# Nanobody replacements against a bacterial MoaD/ThiS family protein

The target was a bacterial protein of the MoaD/ThiS family, and the sequence used may represent a single domain of it.

Target sequence: MENFPKPIKIKIFYDKDLKEITQKNSEESIVSEGIYFIDLLYFIFSSYPEISKIFPPGKLGLLLNGERPNEFDILEDGDEVSLIGVKEVEETRWN

Starting nanobody (VHH): DVQLVESGGGLVQPGGSLRLSCAASESISSILAIAWYRQGPGEQRELVAVIFSGGWKFYADSVKGRFTISRDNAKNMVYLLMSNLRPEDTAVYYCNRYRGEPWGQGTQVTVSS

Predicted structure:
Amino acid sequence: MENFPKPIKIKIFYDKDLKEITQKNSEESIVSEGIYFIDLLYFIFSSYPEISKIFPPGKLGLLLNGERPNEFDILEDGDEVSLIGVKEVEETRWN
Amino acid sequence: DVQLVESGGGLVQPGGSLRLSCAASESISSILAIAWYRQGPGEQRELVAVIFSGGWKFYADSVKGRFTISRDNAKNMVYLLMSNLRPEDTAVYYCNRYRGEPWGQGTQVTVSS
């Protein structure tokens, strides 16, 4: 019988704007049970650094099982996390 | 390895405010997330606030609405502005990379009349 955290599977969904960075609509991530939602976010931003740069707060929606997550929510097996962004058009000023 | 040094602790009355500073030895713009933790007497170290390089901020329920984390990449500084302090906020406060080691010496905050 195991006496350490078991692996759990988390499904991550990327909208069309995030797909430009991830090159996928979704992926499955295996993490230890008992980690926080923000730990998964840390791993996502580590894997795709451009997400946090292109989609700062206010430009990126985060959902846990279709609802706004609490920061220290604990992830459970089968949880679904969605990243929803609106890529901001950079305003360029030429001389 | 980046070094993070805490400062700004002290003795403050209940209801008071204090700003903690976290000075980095090198640029923090490449550090994905920096956090403040605290450890009260006889307690386990707990996460207080996290700030990501993209500007995302997260807080423990016990400090929401009272504490504000911020970062200044140009100055290589991270701050924790603490307002409406309570005796239960008494702790040694540590600044570190989120999930990082080793730990610095911390800065003592004591809330007492």
């Amino acid at each position: 019988m195991e006496n350490f955290p078991k692996p759990i599977k988390i499904k991550i969904f990327y909208d069309k704007d995030l797909k430009e960075i991830t090159q996928k609509n979704s992926e499955e991530s295996i993490v230890s049970e008992g980690i926080y939602f923000i730990d998964l976010l840390y791993f996502i931003f580590s894997s795709y650094p451009e997400i946090s740069k292109i989609f700062p707060p206010g430009k990126l929606g985060l959902l846990l099982n279709g609802e706004r997550p609490n920061e220290f929510d604990i992830l459970e097996d089968g949880d679904e996390v969605s990243l929803i962004g609106v890529k901001e058009v950079e305003e360029t000023r030429w001389n | 390895d980046v070094q993070l040094v805490e400062s700004g602790g002290g003795l403050v009355q209940p209801g008071g405010s204090l700003r903690l500073s976290c000075a980095a030895s090198e640029s923090i713009s490449s550090i994905l997330a920096i956090a403040w933790y605290r450890q009260g007497p006889g307690e386990q170290r707990e996460l207080v606030a996290v700030i990501f390089s993209g500007g995302w901020k997260f807080y423990a329920d016990s400090v929401k609405g009272r504490f504000t984390i911020s970062r200044d990449n140009a100055k290589n500084m991270v701050y924790l502005l603490m307002s409406n302090l309570r005796p239960e906020d008494t702790a040694v406060y540590y600044c570190n990379r989120y999930r990082g080691e080793p730990w610095g010496q911390g800065t003592q905050v004591t809330v007492s009349s």

The site on the target combined helical residues (I38, D39, L41, Y42, F43, F45, S46 and S52), strand residues (L60 and L62) and loop residues (F55, P56, P57, E71 and F72). It was largely hydrophobic, with negative charges at D39 and E71.

All structures and binding outcomes described here were computed, and none was measured. Numbering is sequential along each chain and follows no antibody scheme. Each round made one replacement in the reference, meaning the best binder so far, beginning with the starting nanobody.

## Round 1: Y98H

Histidine replaced Y98 in CDR3, which lay against target I38, D39 and Y42 and hydrogen-bonded to D39. Predicted affinity fell, and tyrosine was kept. H98 preserved the hydrogen bond and the Y42 contact but no longer reached I38, suggesting that the smaller, more polar ring covered this patch less well.

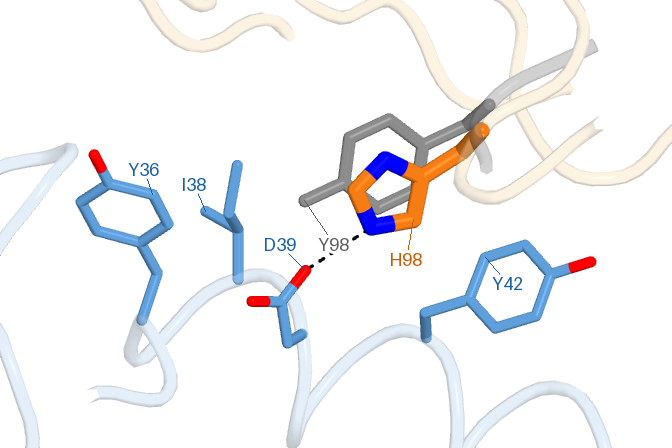
Y98H beside target Y36, I38, D39 and Y42, with the old side chain gray, the new one orange and target residues blue. These views use one predicted model apiece and draw its polar contacts as dashes; the text counts only contacts that most of the models share.

## Round 2: F52M

F52 in CDR2, which rested on target Y42 and F45, became methionine. The replacement was predicted to be advantageous and entered the reference. M52 touched the same rings, while hydrogen bonds appeared from binder S53 to target S52 and from binder W56 to the backbone of target F55. A flexible hydrophobic chain may have let CDR2 settle more comfortably than a rigid ring did.

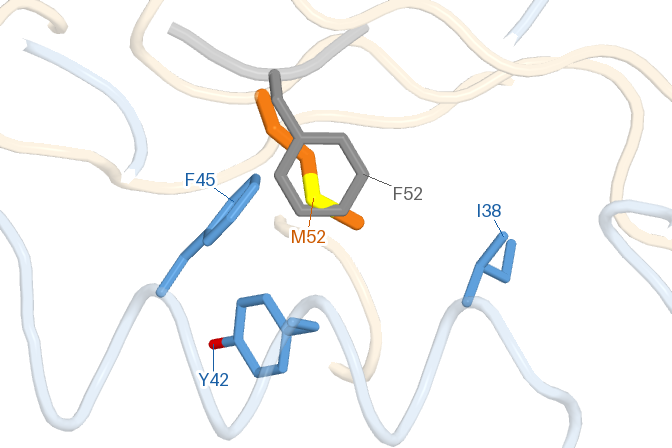
F52M with target I38, Y42 and F45.

## Round 3: S53A

Alanine removed the hydroxyl of S53 in CDR2, a residue hydrogen-bonded to target S52. Predicted affinity was about level, so the reference kept serine. A53 only grazed target S52. The hydrogen bond apparently contributed little, perhaps because water could satisfy the same groups.

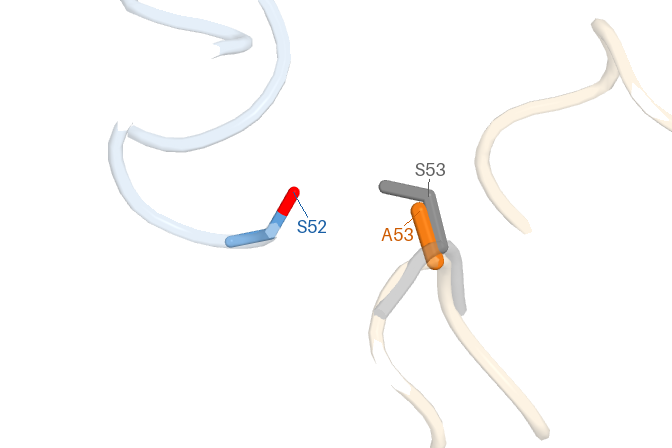
S53A next to target S52.

## Round 4: F58W

F58 in CDR2 contacted target I38, L41, E71 and W94 and was changed to tryptophan. The calculation strongly disfavored this, and F58 stayed. W58 still met I38, L41 and E71, and it reached L62 while losing W94. The larger ring may have fitted the space poorly, although the contacts alone did not explain so large an effect.

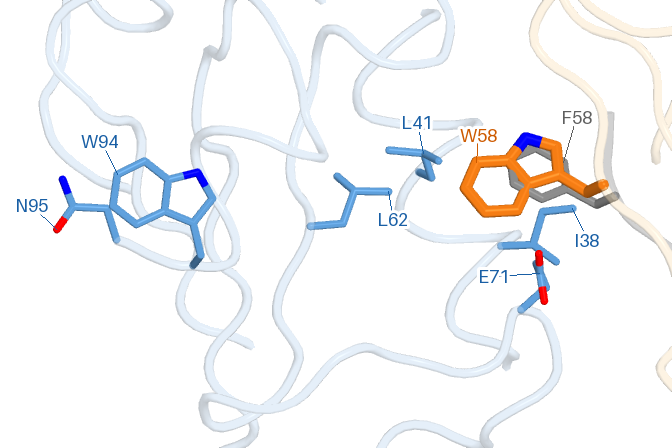
F58W among target I38, L41, L62, E71, W94 and N95.

## Round 5: Y98N

Asparagine took the place of binder Y98, which leaned on target I38 and Y42 and hydrogen-bonded to D39. A large predicted loss left the reference unchanged. N98 held the hydrogen bond and the Y42 contact but lost I38. Elsewhere, binder L47 reached target Y36, and binder V50 and M52 reached target I38. These additions seemingly could not make up for the missing aromatic surface.

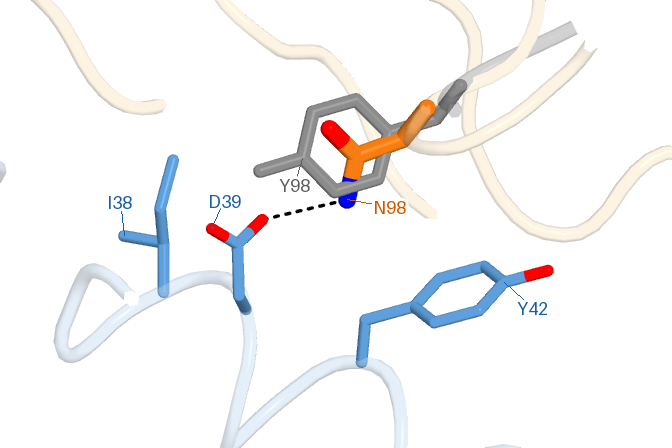
Y98N with target I38, D39 and Y42.

## Round 6: S53L

Binder S53, the hydrogen-bond partner of target S52, became leucine. This was predicted to be tolerated without a gain and was not carried forward. L53 made only glancing contact with target S52, so its added hydrophobic surface probably found little to cover.

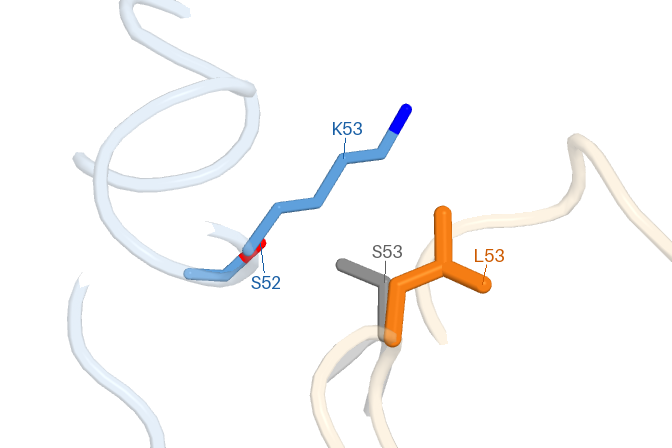
S53L near target S52 and K53.

## Round 7: G54W

Tryptophan was introduced at G54 in CDR2, which lay just within reach of target S52, P56 and P57. Predicted affinity fell sharply, and glycine remained. The variant could not be placed reliably on the target, leaving no contacts to interpret. The loop may have needed the small size of glycine or its unusual backbone freedom.

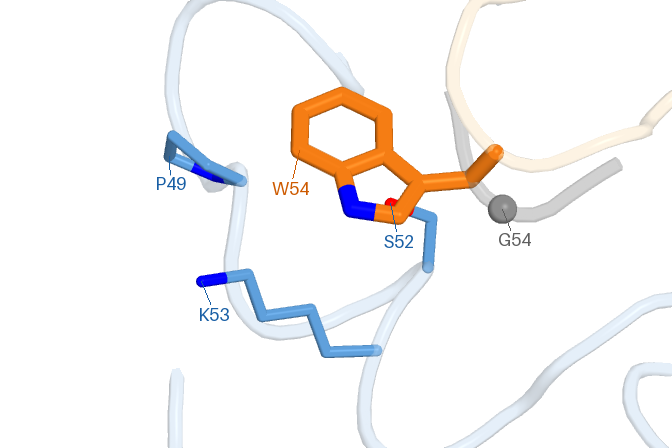
G54W with target P49, S52 and K53.

## Round 8: W56L

Leucine replaced W56 in CDR2, which spanned target F45, P56, P57, L60, L62 and W94 and hydrogen-bonded to the F55 backbone. The replacement was predicted to be severely damaging and was dropped. No trustworthy binding arrangement emerged. Leucine lacks both the broad face and the NH donor of the indole ring, so the change likely removed an anchor from this hydrophobic pocket.

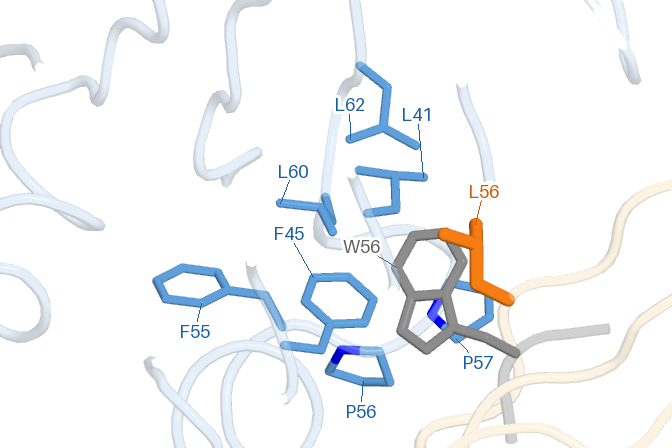
W56L among target L41, F45, F55, P56, P57, L60 and L62.

## Round 9: L32V

L32 in CDR1, in contact with target Y42, F45 and S46, was shortened to valine. Predicted affinity rose, and the reference now carried both F52M and L32V. V32 kept Y42 and F45 but gave up S46, and binder framework residue A60 lost its contact with target F72. The contacts offered no direct explanation for the gain, though the compact side chain may have sat more easily against the helix.

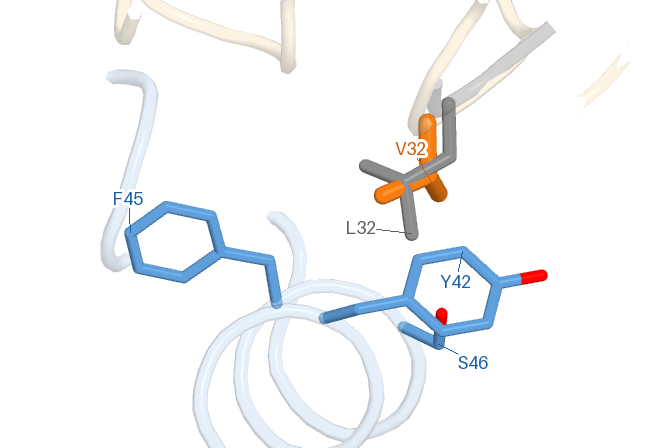
L32V beside target Y42, F45 and S46.

## Round 10: G54Y

Binder G54, still only skimming target S52, P56 and P57, became tyrosine. The calculation disfavored the replacement, and it was set aside. Y54 pressed against target S52 and K53, while binder V32 lost target F45 and binder A60 regained target F72. Accommodating the ring may have shifted the nanobody at the expense of its CDR1 fit.

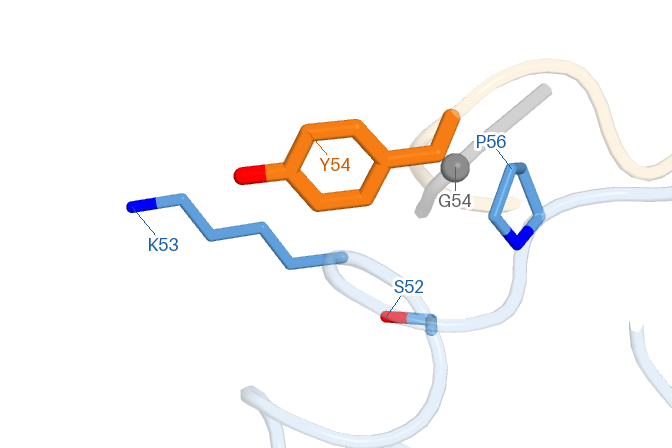
G54Y with target S52, K53 and P56.

## Round 11: M52I

Isoleucine replaced binder M52, which lay across target Y42 and F45. The result was a large predicted loss, so methionine was retained. I52 touched F45 but not Y42. Being shorter and branched close to the backbone, isoleucine probably could not follow the path that methionine took across both rings.

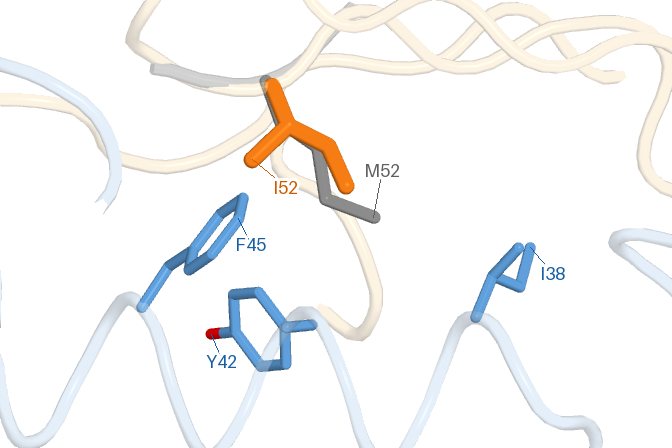
M52I near target I38, Y42 and F45.

## Round 12: G54R

Arginine was placed at binder G54, whose contacts with target S52, P56 and P57 were marginal. Predicted affinity dropped steeply, and the reference stood. Like tyrosine, R54 met target S52 and K53, and again binder V32 lost target F45 as binder A60 met target F72. With aromatic and charged residues alike disfavored, bulk or backbone restriction seemed the likeliest shared cause.

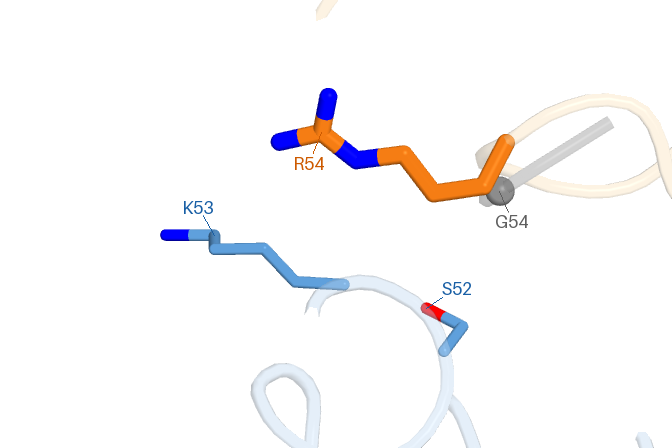
G54R beside target S52 and K53.

## Round 13: S53D

Binder S53, which in this reference only brushed target F45 and S52, was changed to aspartate. This was strongly disfavored by the calculation and was not adopted. D53 made the same faint contacts, and binder A60 returned to target F72, neither of which explained the result. One possibility was the cost of partly shielding a charge from water without supplying a partner.

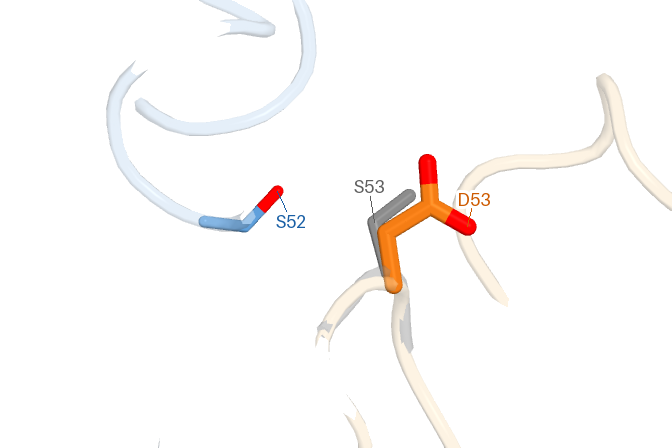
S53D with target S52.

## Round 14: R99F

R99 in CDR3 formed a salt bridge with target D39 and rested against Y42, and it was exchanged for phenylalanine. A large predicted loss followed, and arginine stayed. The modelled complex was too uncertain for its contacts to be read. Phenylalanine cannot pair with a carboxylate, making loss of the salt bridge a plausible cause.

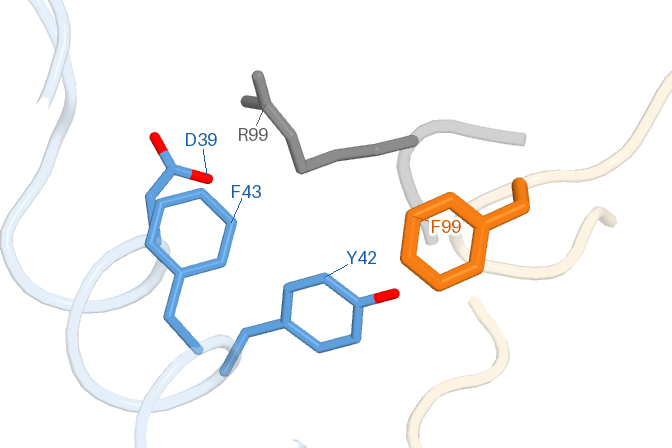
R99F, with the variant overlaid on the pose of the reference, near target D39, Y42 and F43.

## Round 15: S53R

Arginine replaced binder S53, at the fringe of target F45 and S52. Predicted affinity fell, so serine was again retained. R53 reached target F45, P49, S52 and K53 only lightly, and binder A60 regained target F72. Proximity to the positive K53 may have been unfavorable, but the aspartate result suggested that this position suited neither charge.

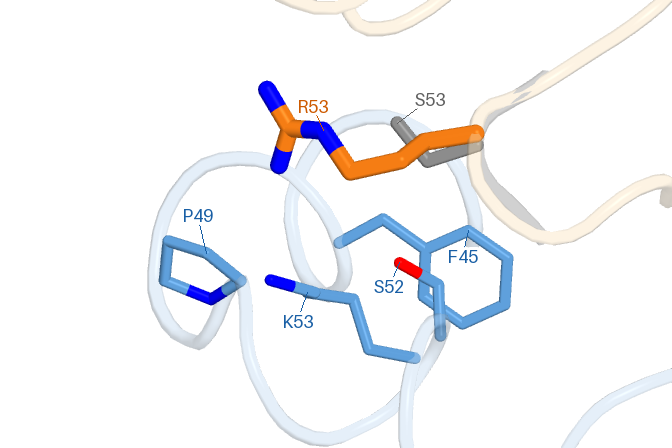
S53R among target F45, P49, S52 and K53.

## Round 16: Y98D

Binder Y98, which covered target I38, D39 and Y42 and hydrogen-bonded to D39, became aspartate. The replacement was predicted to be highly damaging and was discarded. D98 kept only a faint contact with Y42. Binder R99 also lost target Y42, while binder A60 gained target F72. The likely causes were removal of the ring and placement of a negative charge near target D39.

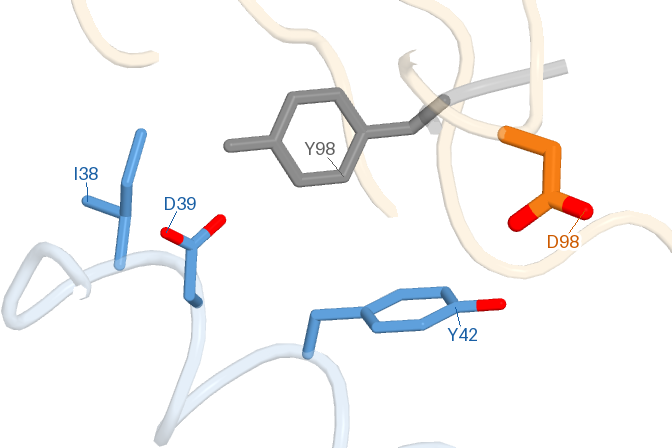
Y98D beside target I38, D39 and Y42.

## Round 17: V32I

Binder V32, seated on target Y42 and F45, was lengthened by one carbon to isoleucine. This gave a predicted loss, and valine remained. I32 held Y42 but lost F45, and binder A60 again touched target F72. Together with the comparison to leucine, this pointed to a space better matched to the smaller valine.

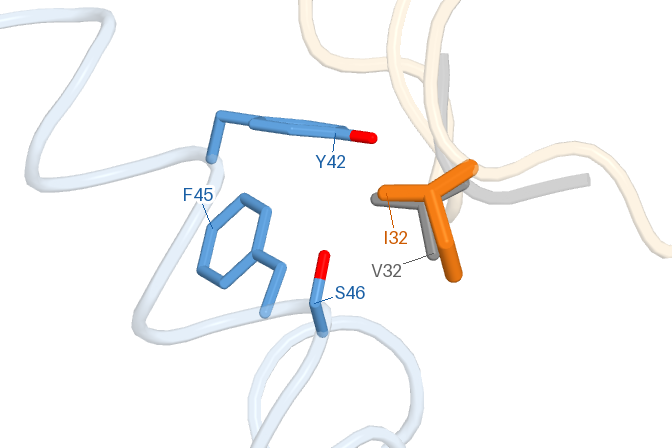
V32I with target Y42, F45 and S46.

## Round 18: F58L

Leucine replaced binder F58, which sat against target I38, L41 and E71. Predicted affinity fell by a wide margin, and phenylalanine was kept. L58 contacted I38 and E71 but fell short of L41. Since tryptophan had also been disfavored, the site appeared to select for the size and shape of a phenyl ring.

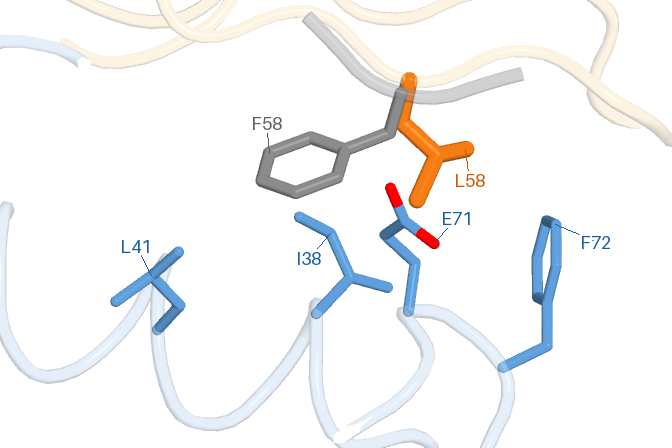
F58L among target I38, L41, E71 and F72.

## The final design

The best design carried F52M and L32V, and the calculation strongly favored it over the starting nanobody. Its interface was predicted with confidence.

Final sequence: DVQLVESGGGLVQPGGSLRLSCAASESISSIVAIAWYRQGPGEQRELVAVIMSGGWKFYADSVKGRFTISRDNAKNMVYLLMSNLRPEDTAVYYCNRYRGEPWGQGTQVTVSS

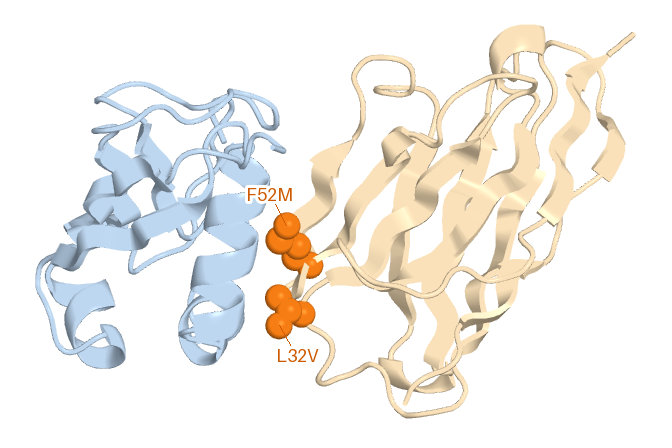
The whole final complex, with the target pale blue, the binder pale orange and the side chains introduced by L32V and F52M as orange spheres.

## What this target wants from a binder

The predictions favored closely fitted hydrophobic side chains across the site. Target Y42 and F45 were best served by a compact valine at binder position 32 and a flexible methionine at 52. Binder position 56 favored tryptophan, which spread over target F45, P56, P57, L60 and L62. Position 58 favored phenylalanine against target I38 and L41, with both a larger and a smaller residue bringing large predicted losses.

Around target D39, the calculation preferred binder Y98, which combined a hydrogen bond with aromatic coverage of target I38 and Y42, and binder R99, which supplied a salt bridge. Keeping the hydrogen bond with a smaller residue at 98 was not enough. The final model also placed binder A33 on target Y42, binder L47 on target F72 and binder K64 in a salt bridge with target E71, but these positions were not varied.

The predictions argued against bulky residues in place of binder G54, even where they added contacts, and against charge at binder position 53, especially aspartate. Neutral alanine and leucine were tolerated at 53, although both were tried before L32V. Overall, predicted affinity rose through adjusting the shape of existing hydrophobic contacts while leaving binder W56, F58, Y98 and R99 in place.